A nanobody against an ArsR family transcriptional regulator

The target is an ArsR family transcriptional regulator from Actinomycetes: MADALSAAAEPTRRRLLQLLATGPRTVNELAEHFTVTRSAISQHLAVLADAGLVTARKDGRQRFYRVVPAGIAQLRAEINRFWSTELELLVHDATGTATQQPEEPPQ

The starting design is a nanobody: QVQLQESGGGLVQPGGSLRLSCAASGDIDSILTMGWYRQSPGKQRELVATIAGDDDADHVYSVKGRFTISRENAKNAWYLQMNSLKPEDTGVYYCHAIDYDQRKSWGQGTQVTVSS

A model of the two together, with the target as the first chain:
């Protein structure tokens, strides 16, 4: 399965999610906000859809993309898991000391 | 619902090329996205390339720079062109589809082995 966190980490894809949070959009409407090609936007949307963060409905020949609320909830859950493992050490350092220490993942 | 069947895997030398095929049958018009995943030994499946289901132009998309996803005109088939293959590309490659109802379909996988 595509990793929702990885899919949302890319800046263009985060911007697409923000635009779609306000309502359904076509690829052409979304592309108006960027300097890249419509084809590049369509590829970004395919990555987001594969990760379960967006879906679409057909209306004639047009696809109207929208955010999938369950996908956003899953993304939050993945961040919380990451947060509770690695970022808790950073929060501890920030509230307890002035120095941030290197983090090494467990083996 | 959509059924997917991969083909084209095999043994190839480093630096070589291989083209994987994914044949789709059933409700093709319901496909939101098509994609290729791979699973290397000891690793989780990872997305390699994806394309929107209604993208029927002969243009190239690549997530990994050396791989290109495309659709065969007039066929219900998608391809993964893999160039400049390296031993770390060894793994099982899966065709994957998501429909408009968020249902997922997987092929059975095709083995790619890059070895001298």
């Amino acid at each position: 399965m595509a990793d929702a966190l990885s899919a949302a980490a890319e800046p263009t894809r985060r911007r697409l999610l923000q635009l779609l949070a306000t309502g359904p959009r076509t690829v052409n409407e979304l592309a108006e906000h960027f300097t890249v090609t419509r084809s590049a936007i369509s590829q970004h949307l395919a990555v987001l859809a594969d990760a379960g963060l967006v879906t679409a409905r057909k209306d004639g020949r047009q696809r109207f993309y929208r955010v999938v609320p369950a996908g956003i909830a899953q993304l939050r859950a993945e961040i919380n898991r990451f947060w509770s493992t690695e970022l808790e050490l950073l929060v501890h350092d920030a509230t307890g000391t002035a120095t941030q220490q290197p983090e090494e993942p467990p083996q | 619902q959509v059924q997917l069947q991969e083909s084209g895997g095999g043994l190839v030398q480093p630096g070589g090329s291989l083209r994987l095929s994914c044949a789709a049958s059933g409700d093709i018009d319901s496909i939101l996205t098509m994609g290729w995943y791979r699973q290397s030994p000891g690793k989780q499946r990872e997305l390699v390339a994806t394309i929107a289901g209604d993208d029927d132009a002969d243009h190239v998309y690549s997530v990994k720079g050396r791989f290109t996803i495309s659709r065969e005109n007039a066929k219900n088939a998608w391809y993964l062109q893999m160039n400049s293959l390296k031993p770390e590309d060894t793994g099982v490659y899966y065709c994957h589809a998501i429909d408009y109802d968020q249902r997922k379909s997987w092929g059975q996988g095709t083995q790619v082995t890059v070895s001298s």

Residues are numbered sequentially along each chain, not by an antibody scheme. The binder lies against the target helix that carries Q43, A46, V47 and D50, and reaches neighboring strands at T55 and R63. Its Y37, L47, H96 and I98 surround target D50, while its I31, L32, D54 and Y100 engage target R63.

Every structure and binding effect described here is a computational prediction, not a measurement. Each round alters the working design, the best so far, and swaps carry forward only where stated.

Round 1. L32→Q + I51→L. In CDR1, L32 rests against target A49 and T55 and hydrogen-bonds to R63 through its backbone; I51 in CDR2 only grazes target A46. If these swaps are introduced, binding is predicted to weaken sharply. The variant has no reliable modelled placement. A polar amide may suit the leucine's site poorly, though either swap could be responsible.

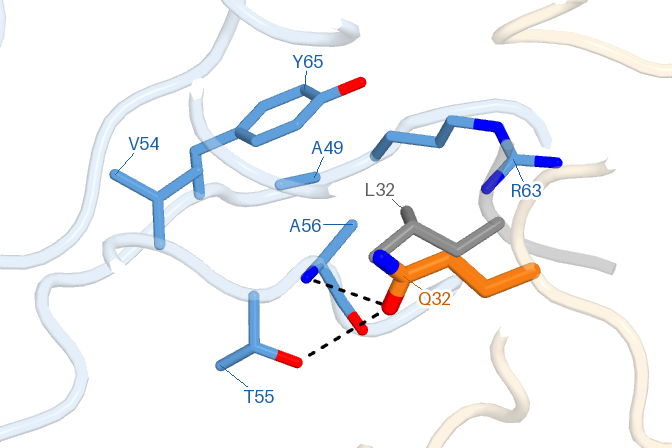
L32→Q, with the old side chain gray, the new one orange, and target residues including A49, T55 and R63 blue. In every panel, a dashed line is a polar contact in that particular model; the text counts only contacts that most of the models share.

Round 2. Q102→N. In CDR3, Q102 leans on target V68. The predicted effect on binding is detrimental. The shorter asparagine leaves V68 and hydrogen-bonds to target T55, a trade that apparently does not repay the lost packing.

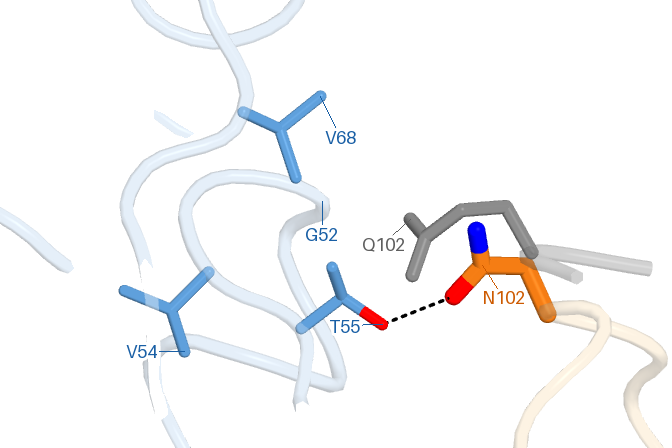
Q102→N near target T55 and V68.

Round 3. A52→L. In CDR2, A52 only brushes target S42, A46, R63 and Y65. In this variant, the modelled association is stronger, and it becomes the working design. Leucine nestles against target S42, L45, A46 and Y65, probably filling a largely hydrophobic hollow that alanine leaves open. Binder T33 also gains target A49, and binder Y100 adds a backbone hydrogen bond to target T55.

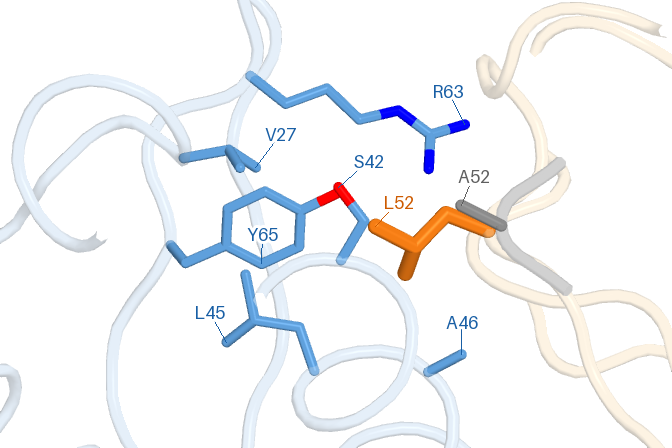
A52→L among target S42, L45, A46 and Y65.

Round 4. T50→E + L52→V. In CDR2, T50 sits on target A46 and V47, and L52 occupies the hollow. Predicted affinity is greatly diminished, and no dependable pose emerges. Glutamate would bring negative charge near a nonpolar patch and target D50, while valine would reach less deeply into the hollow. Either or both could explain the loss.

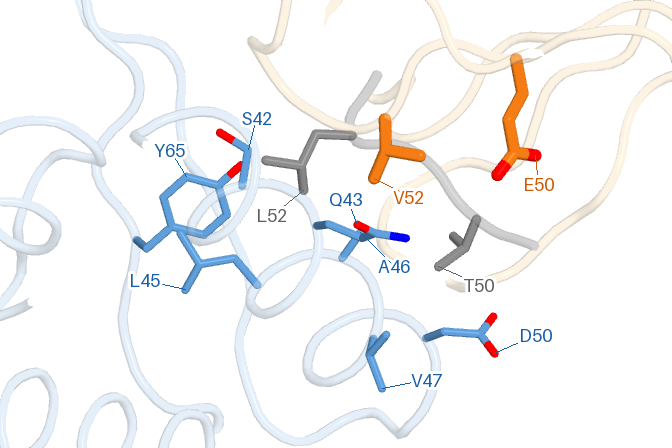
T50→E + L52→V beside target L45, A46, V47, D50 and Y65.

Round 5. L52→M + Q102→N. L52 contacts target S42, L45, A46 and Y65, and Q102 now hydrogen-bonds to target T55. Set against the working design, the variant is a weaker predicted binder. Methionine loses S42, asparagine scarcely reaches T55, and the contacts that binder T33 and Y100 gained in round 3 disappear. Since Q102→N is already unfavorable alone in round 2, methionine's share is unclear.

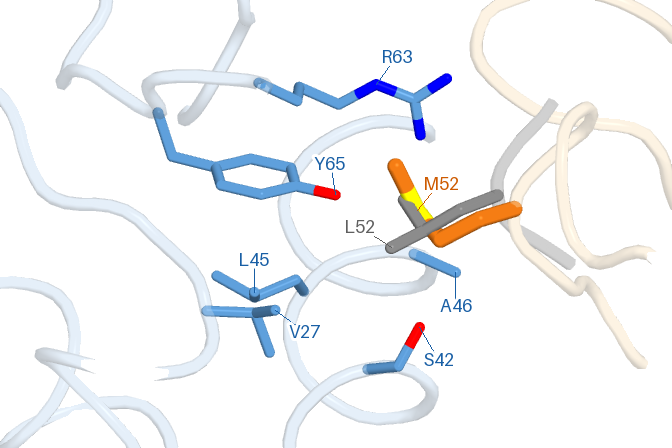
L52→M among target S42, L45, A46 and Y65.

Round 6. T50→Y + I98→K. T50 covers target A46 and V47, and I98 in CDR3 lies against target D50. In predicted binding, the advantage goes to the working design by a wide margin. Tyrosine extends to target Q43, while lysine stays against D50 and hydrogen-bonds to the backbone of target A49 and D50. These added contacts do not explain the result; crowding by the ring or partial burial of the charge might.

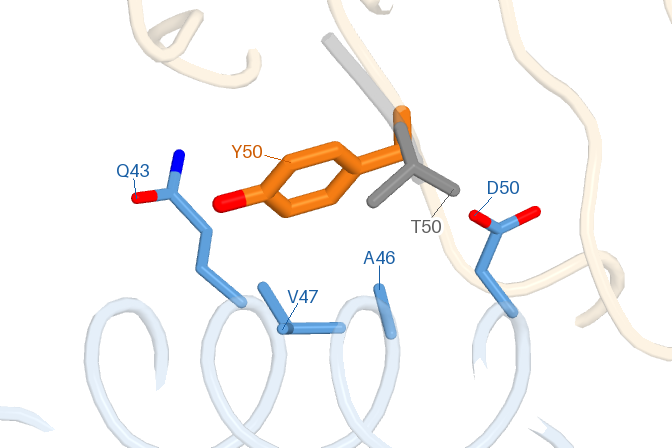
T50→Y beside target Q43, A46, V47 and D50.

Round 7. I98→Y + Y100→D. I98 touches target D50. Y100, also in CDR3, lies across target A56, K58 and R63, with hydrogen bonds to R63 and, through its backbone, T55. With these swaps, binding is expected to weaken greatly. The new tyrosine spreads over target A49, D50 and G52, and binder Q102 regains target V68, but aspartate makes only glancing contact. Despite the basic residues nearby, a short acid seems a poor substitute for the ring, though neither swap is tested alone.

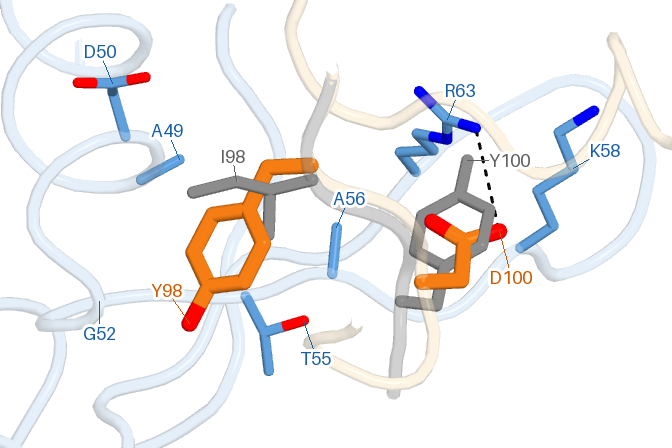
I98→Y + Y100→D near target A49, D50, T55, K58 and R63.

Round 8. T50→M + Y100→D. T50 rests on target A46 and V47, and Y100 spans target T55, A56, K58 and R63. The computed effect on binding is strongly detrimental. Methionine adds target D50 and a backbone hydrogen bond to Q43, but binder Y37 loses its packing on D50 and binder H96 its hydrogen bond there. Aspartate keeps only the backbone bond to target T55. New links from binder D29 to target K58 and R63 evidently cannot offset disruption at two sites.

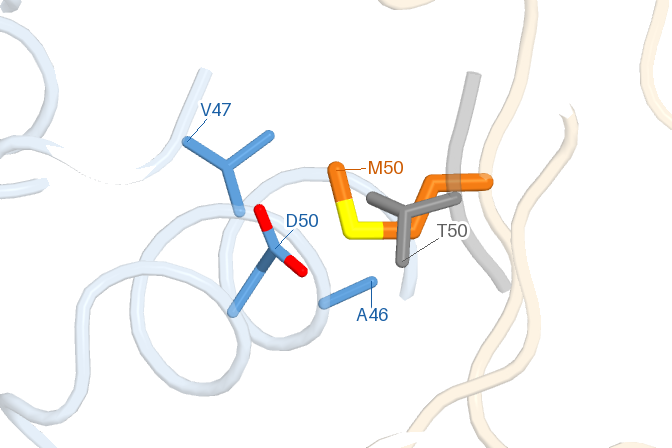
T50→M beside target A46, V47 and D50.

Round 9. D54→S + H96→P. D54 in CDR2 forms a salt bridge with target R63, and H96 in CDR3 hydrogen-bonds to target D50. The variant's predicted hold on the target is far weaker, with no trustworthy pose. Serine cannot pair charges, and proline cannot donate a hydrogen bond and may distort the strand entering CDR3. Two polar anchors go at once, so their costs cannot be separated.

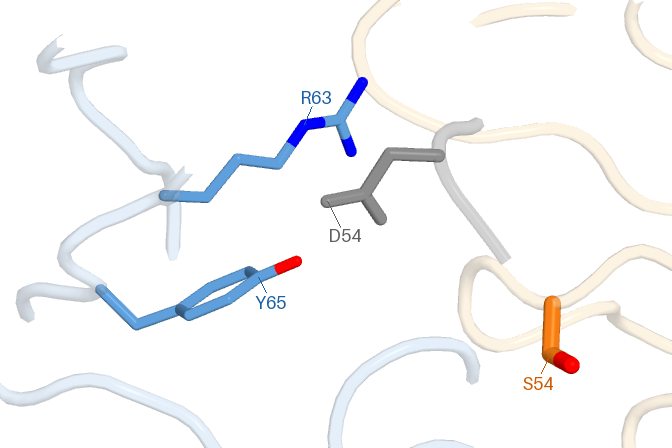
D54→S, with the variant laid onto the earlier design's pose, near target R63 and Y65.

Round 10. D29→W + D54→Q. D29 in CDR1 skims target K58, and D54 pairs with target R63. Computed affinity falls steeply. Tryptophan finds no lasting contact and glutamine hardly meets R63, although binder D56 and D58 pick up target R38 and S39, respectively. As in round 9, the lost salt bridge is a likely contributor, but a second swap clouds the inference.

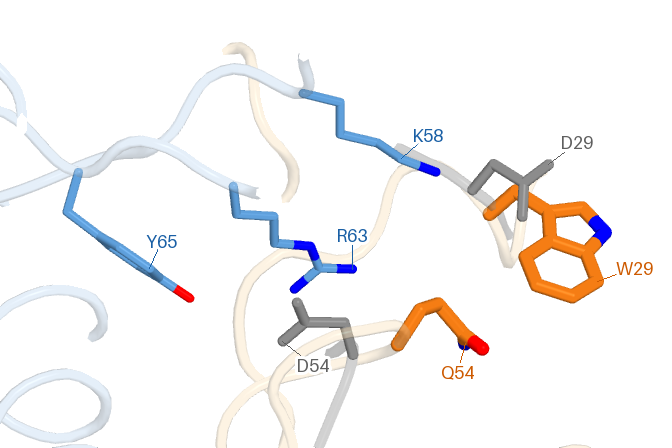
D29→W + D54→Q near target K58, R63 and Y65.

Round 11. G53→A. In CDR2, G53 lies just within reach of target R63. The variant is predicted to be a roughly equivalent binder and is not kept. Alanine makes no persistent target contact, suggesting that the loop accepts a methyl group without profiting from it.

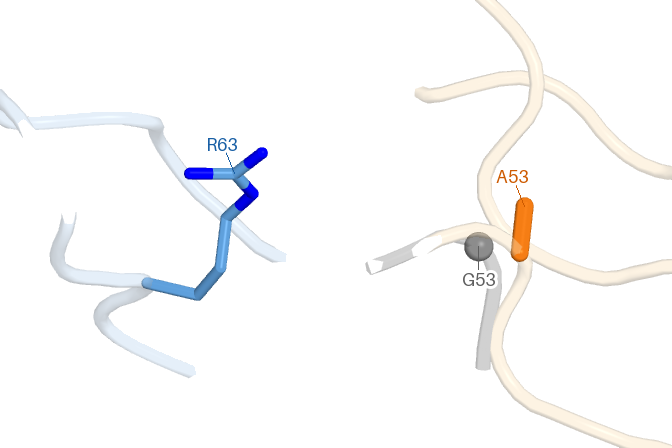
G53→A near target R63.

Round 12. L32→V. L32 contacts target A49 and T55, with a backbone hydrogen bond to R63. Predicted binding is about a tie, and leucine stays. Valine settles against target T55 and A56, and binder D29 forms a backbone bond to R63. Binder Y100 gains target R57 but loses its backbone bond to T55. A smaller branched hydrophobe appears sufficient, helped by these adjustments.

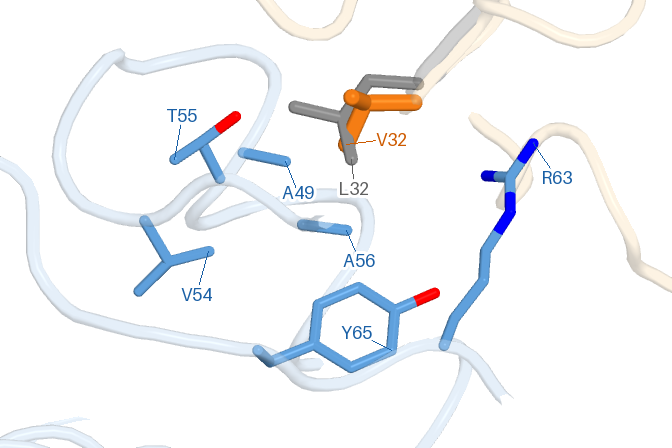
L32→V near target A49, T55, A56 and R63.

Round 13. L32→A. The starting point is again the leucine lying on target A49 and T55. If alanine is introduced, binding is predicted to weaken markedly. It keeps no stable contact with the target. Together with round 12, this suggests that the site needs nonpolar bulk, which valine supplies and a lone methyl does not.

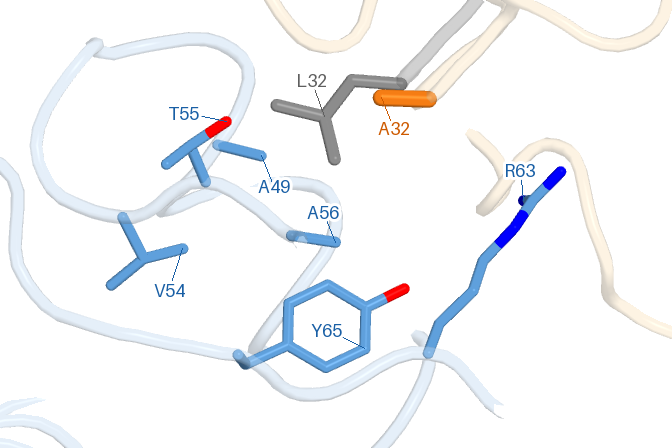
L32→A near target A49, T55, A56 and R63.

Round 14. I98→N + K104→R. I98 lies against target D50, while K104 in CDR3 by now has no consistent target contact. The predicted effect on binding is favorable, and both swaps enter the working design. Asparagine hydrogen-bonds to the backbone of target A49. Arginine rests on target M1 and hydrogen-bonds to the backbone of D50, which binder T50 now also touches. Both new side chains plausibly satisfy exposed carbonyls at the helix end, but neither can be credited alone.

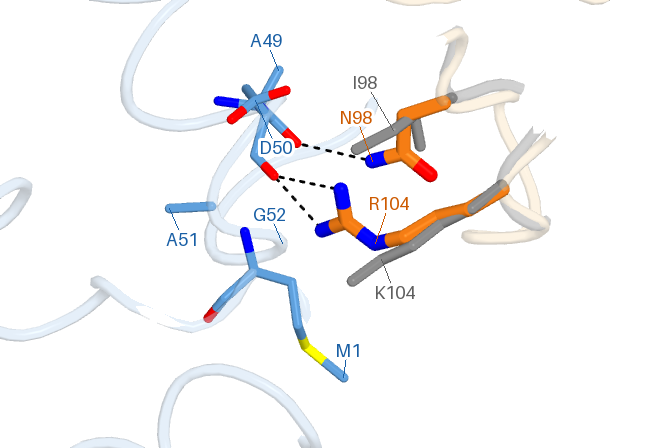
I98→N + K104→R near target M1, A49 and D50.

Round 15. A57→G. In CDR2, A57 makes no regular contact with the target. The variant's modelled binding is about as strong as the working design's, and alanine stays. Glycine makes no such contact either, so the methyl group probably matters little to the interface.

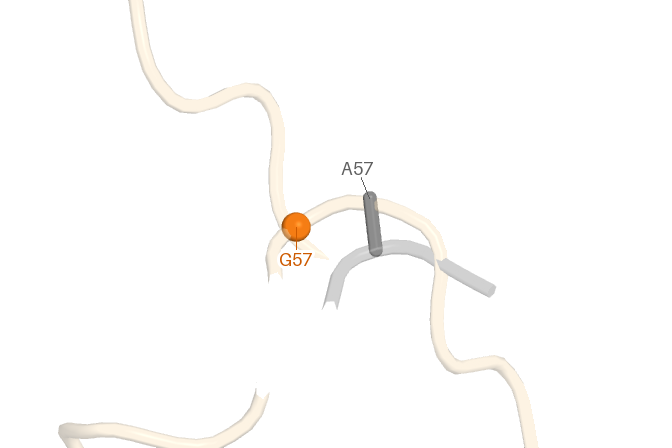
A57→G, with no target residue close enough to be drawn.

Round 16. G53→A + D55→E. These CDR2 residues lightly touch target R63 and S42, respectively. Predicted affinity is essentially retained, and the swaps are not adopted. Alanine again has no firm contact. The longer glutamate reaches target R38 to form a salt bridge, while binder L47 loses target D50. The gain and loss may cancel, or an exposed ion pair may simply add little.

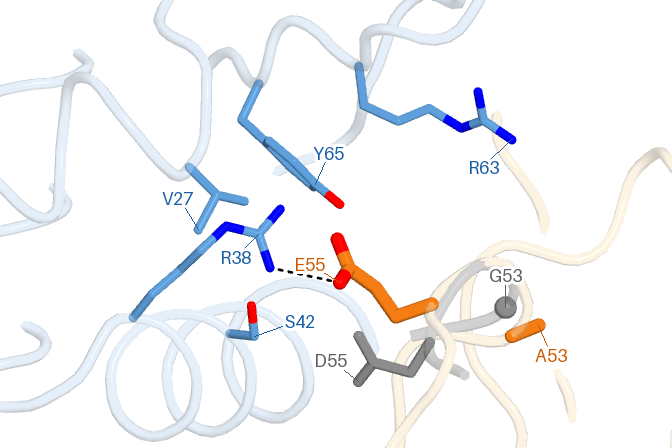
G53→A + D55→E near target R38, S42 and R63.

The best design overall comes from round 14 and carries A52→L + I98→N + K104→R. It has a confidently modelled interface and is predicted to bind far better than the start.

Final sequence: QVQLQESGGGLVQPGGSLRLSCAASGDIDSILTMGWYRQSPGKQRELVATILGDDDADHVYSVKGRFTISRENAKNAWYLQMNSLKPEDTGVYYCHANDYDQRRSWGQGTQVTVSS

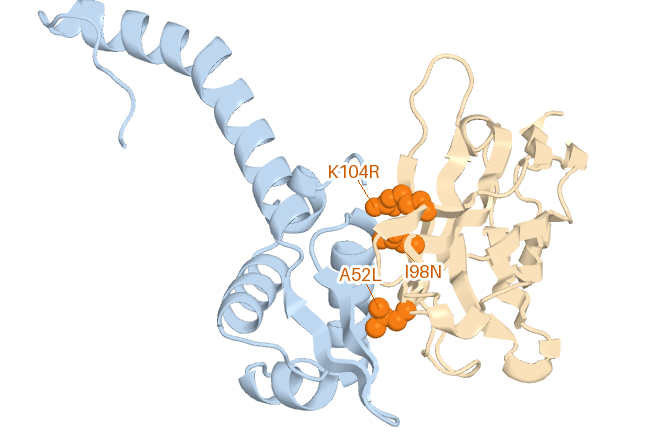
The whole final complex, with the target pale blue, the binder pale orange, and side chains that differ from the start as orange spheres.

Against this target, the predictions favor well-fitted nonpolar side chains at two binder positions: leucine at 52, in the hollow formed by target S42, L45, A46 and Y65, and leucine or valine at 32, against target T55. Around target R63, they favor keeping the charge of binder D54 and the aromatic ring of Y100. At the helix end bearing target A49 and D50, they favor hydrogen-bond donors, with binder Y37 and H96 joined by the N98 and R104 pair. Compact binder T50 suits the surface at target A46 and V47.

The predictions disfavor alanine at binder position 32 and asparagine at 102, each tested alone. They also argue against large or acidic residues at 50, aspartate at 100, lysine or tyrosine at 98, and loss of the acid at 54 or the histidine at 96, although that evidence comes entirely from paired swaps. The small changes tried at binder positions 53, 55 and 57 make little predicted difference, and an added hydrogen bond or salt bridge is no guarantee of a better design.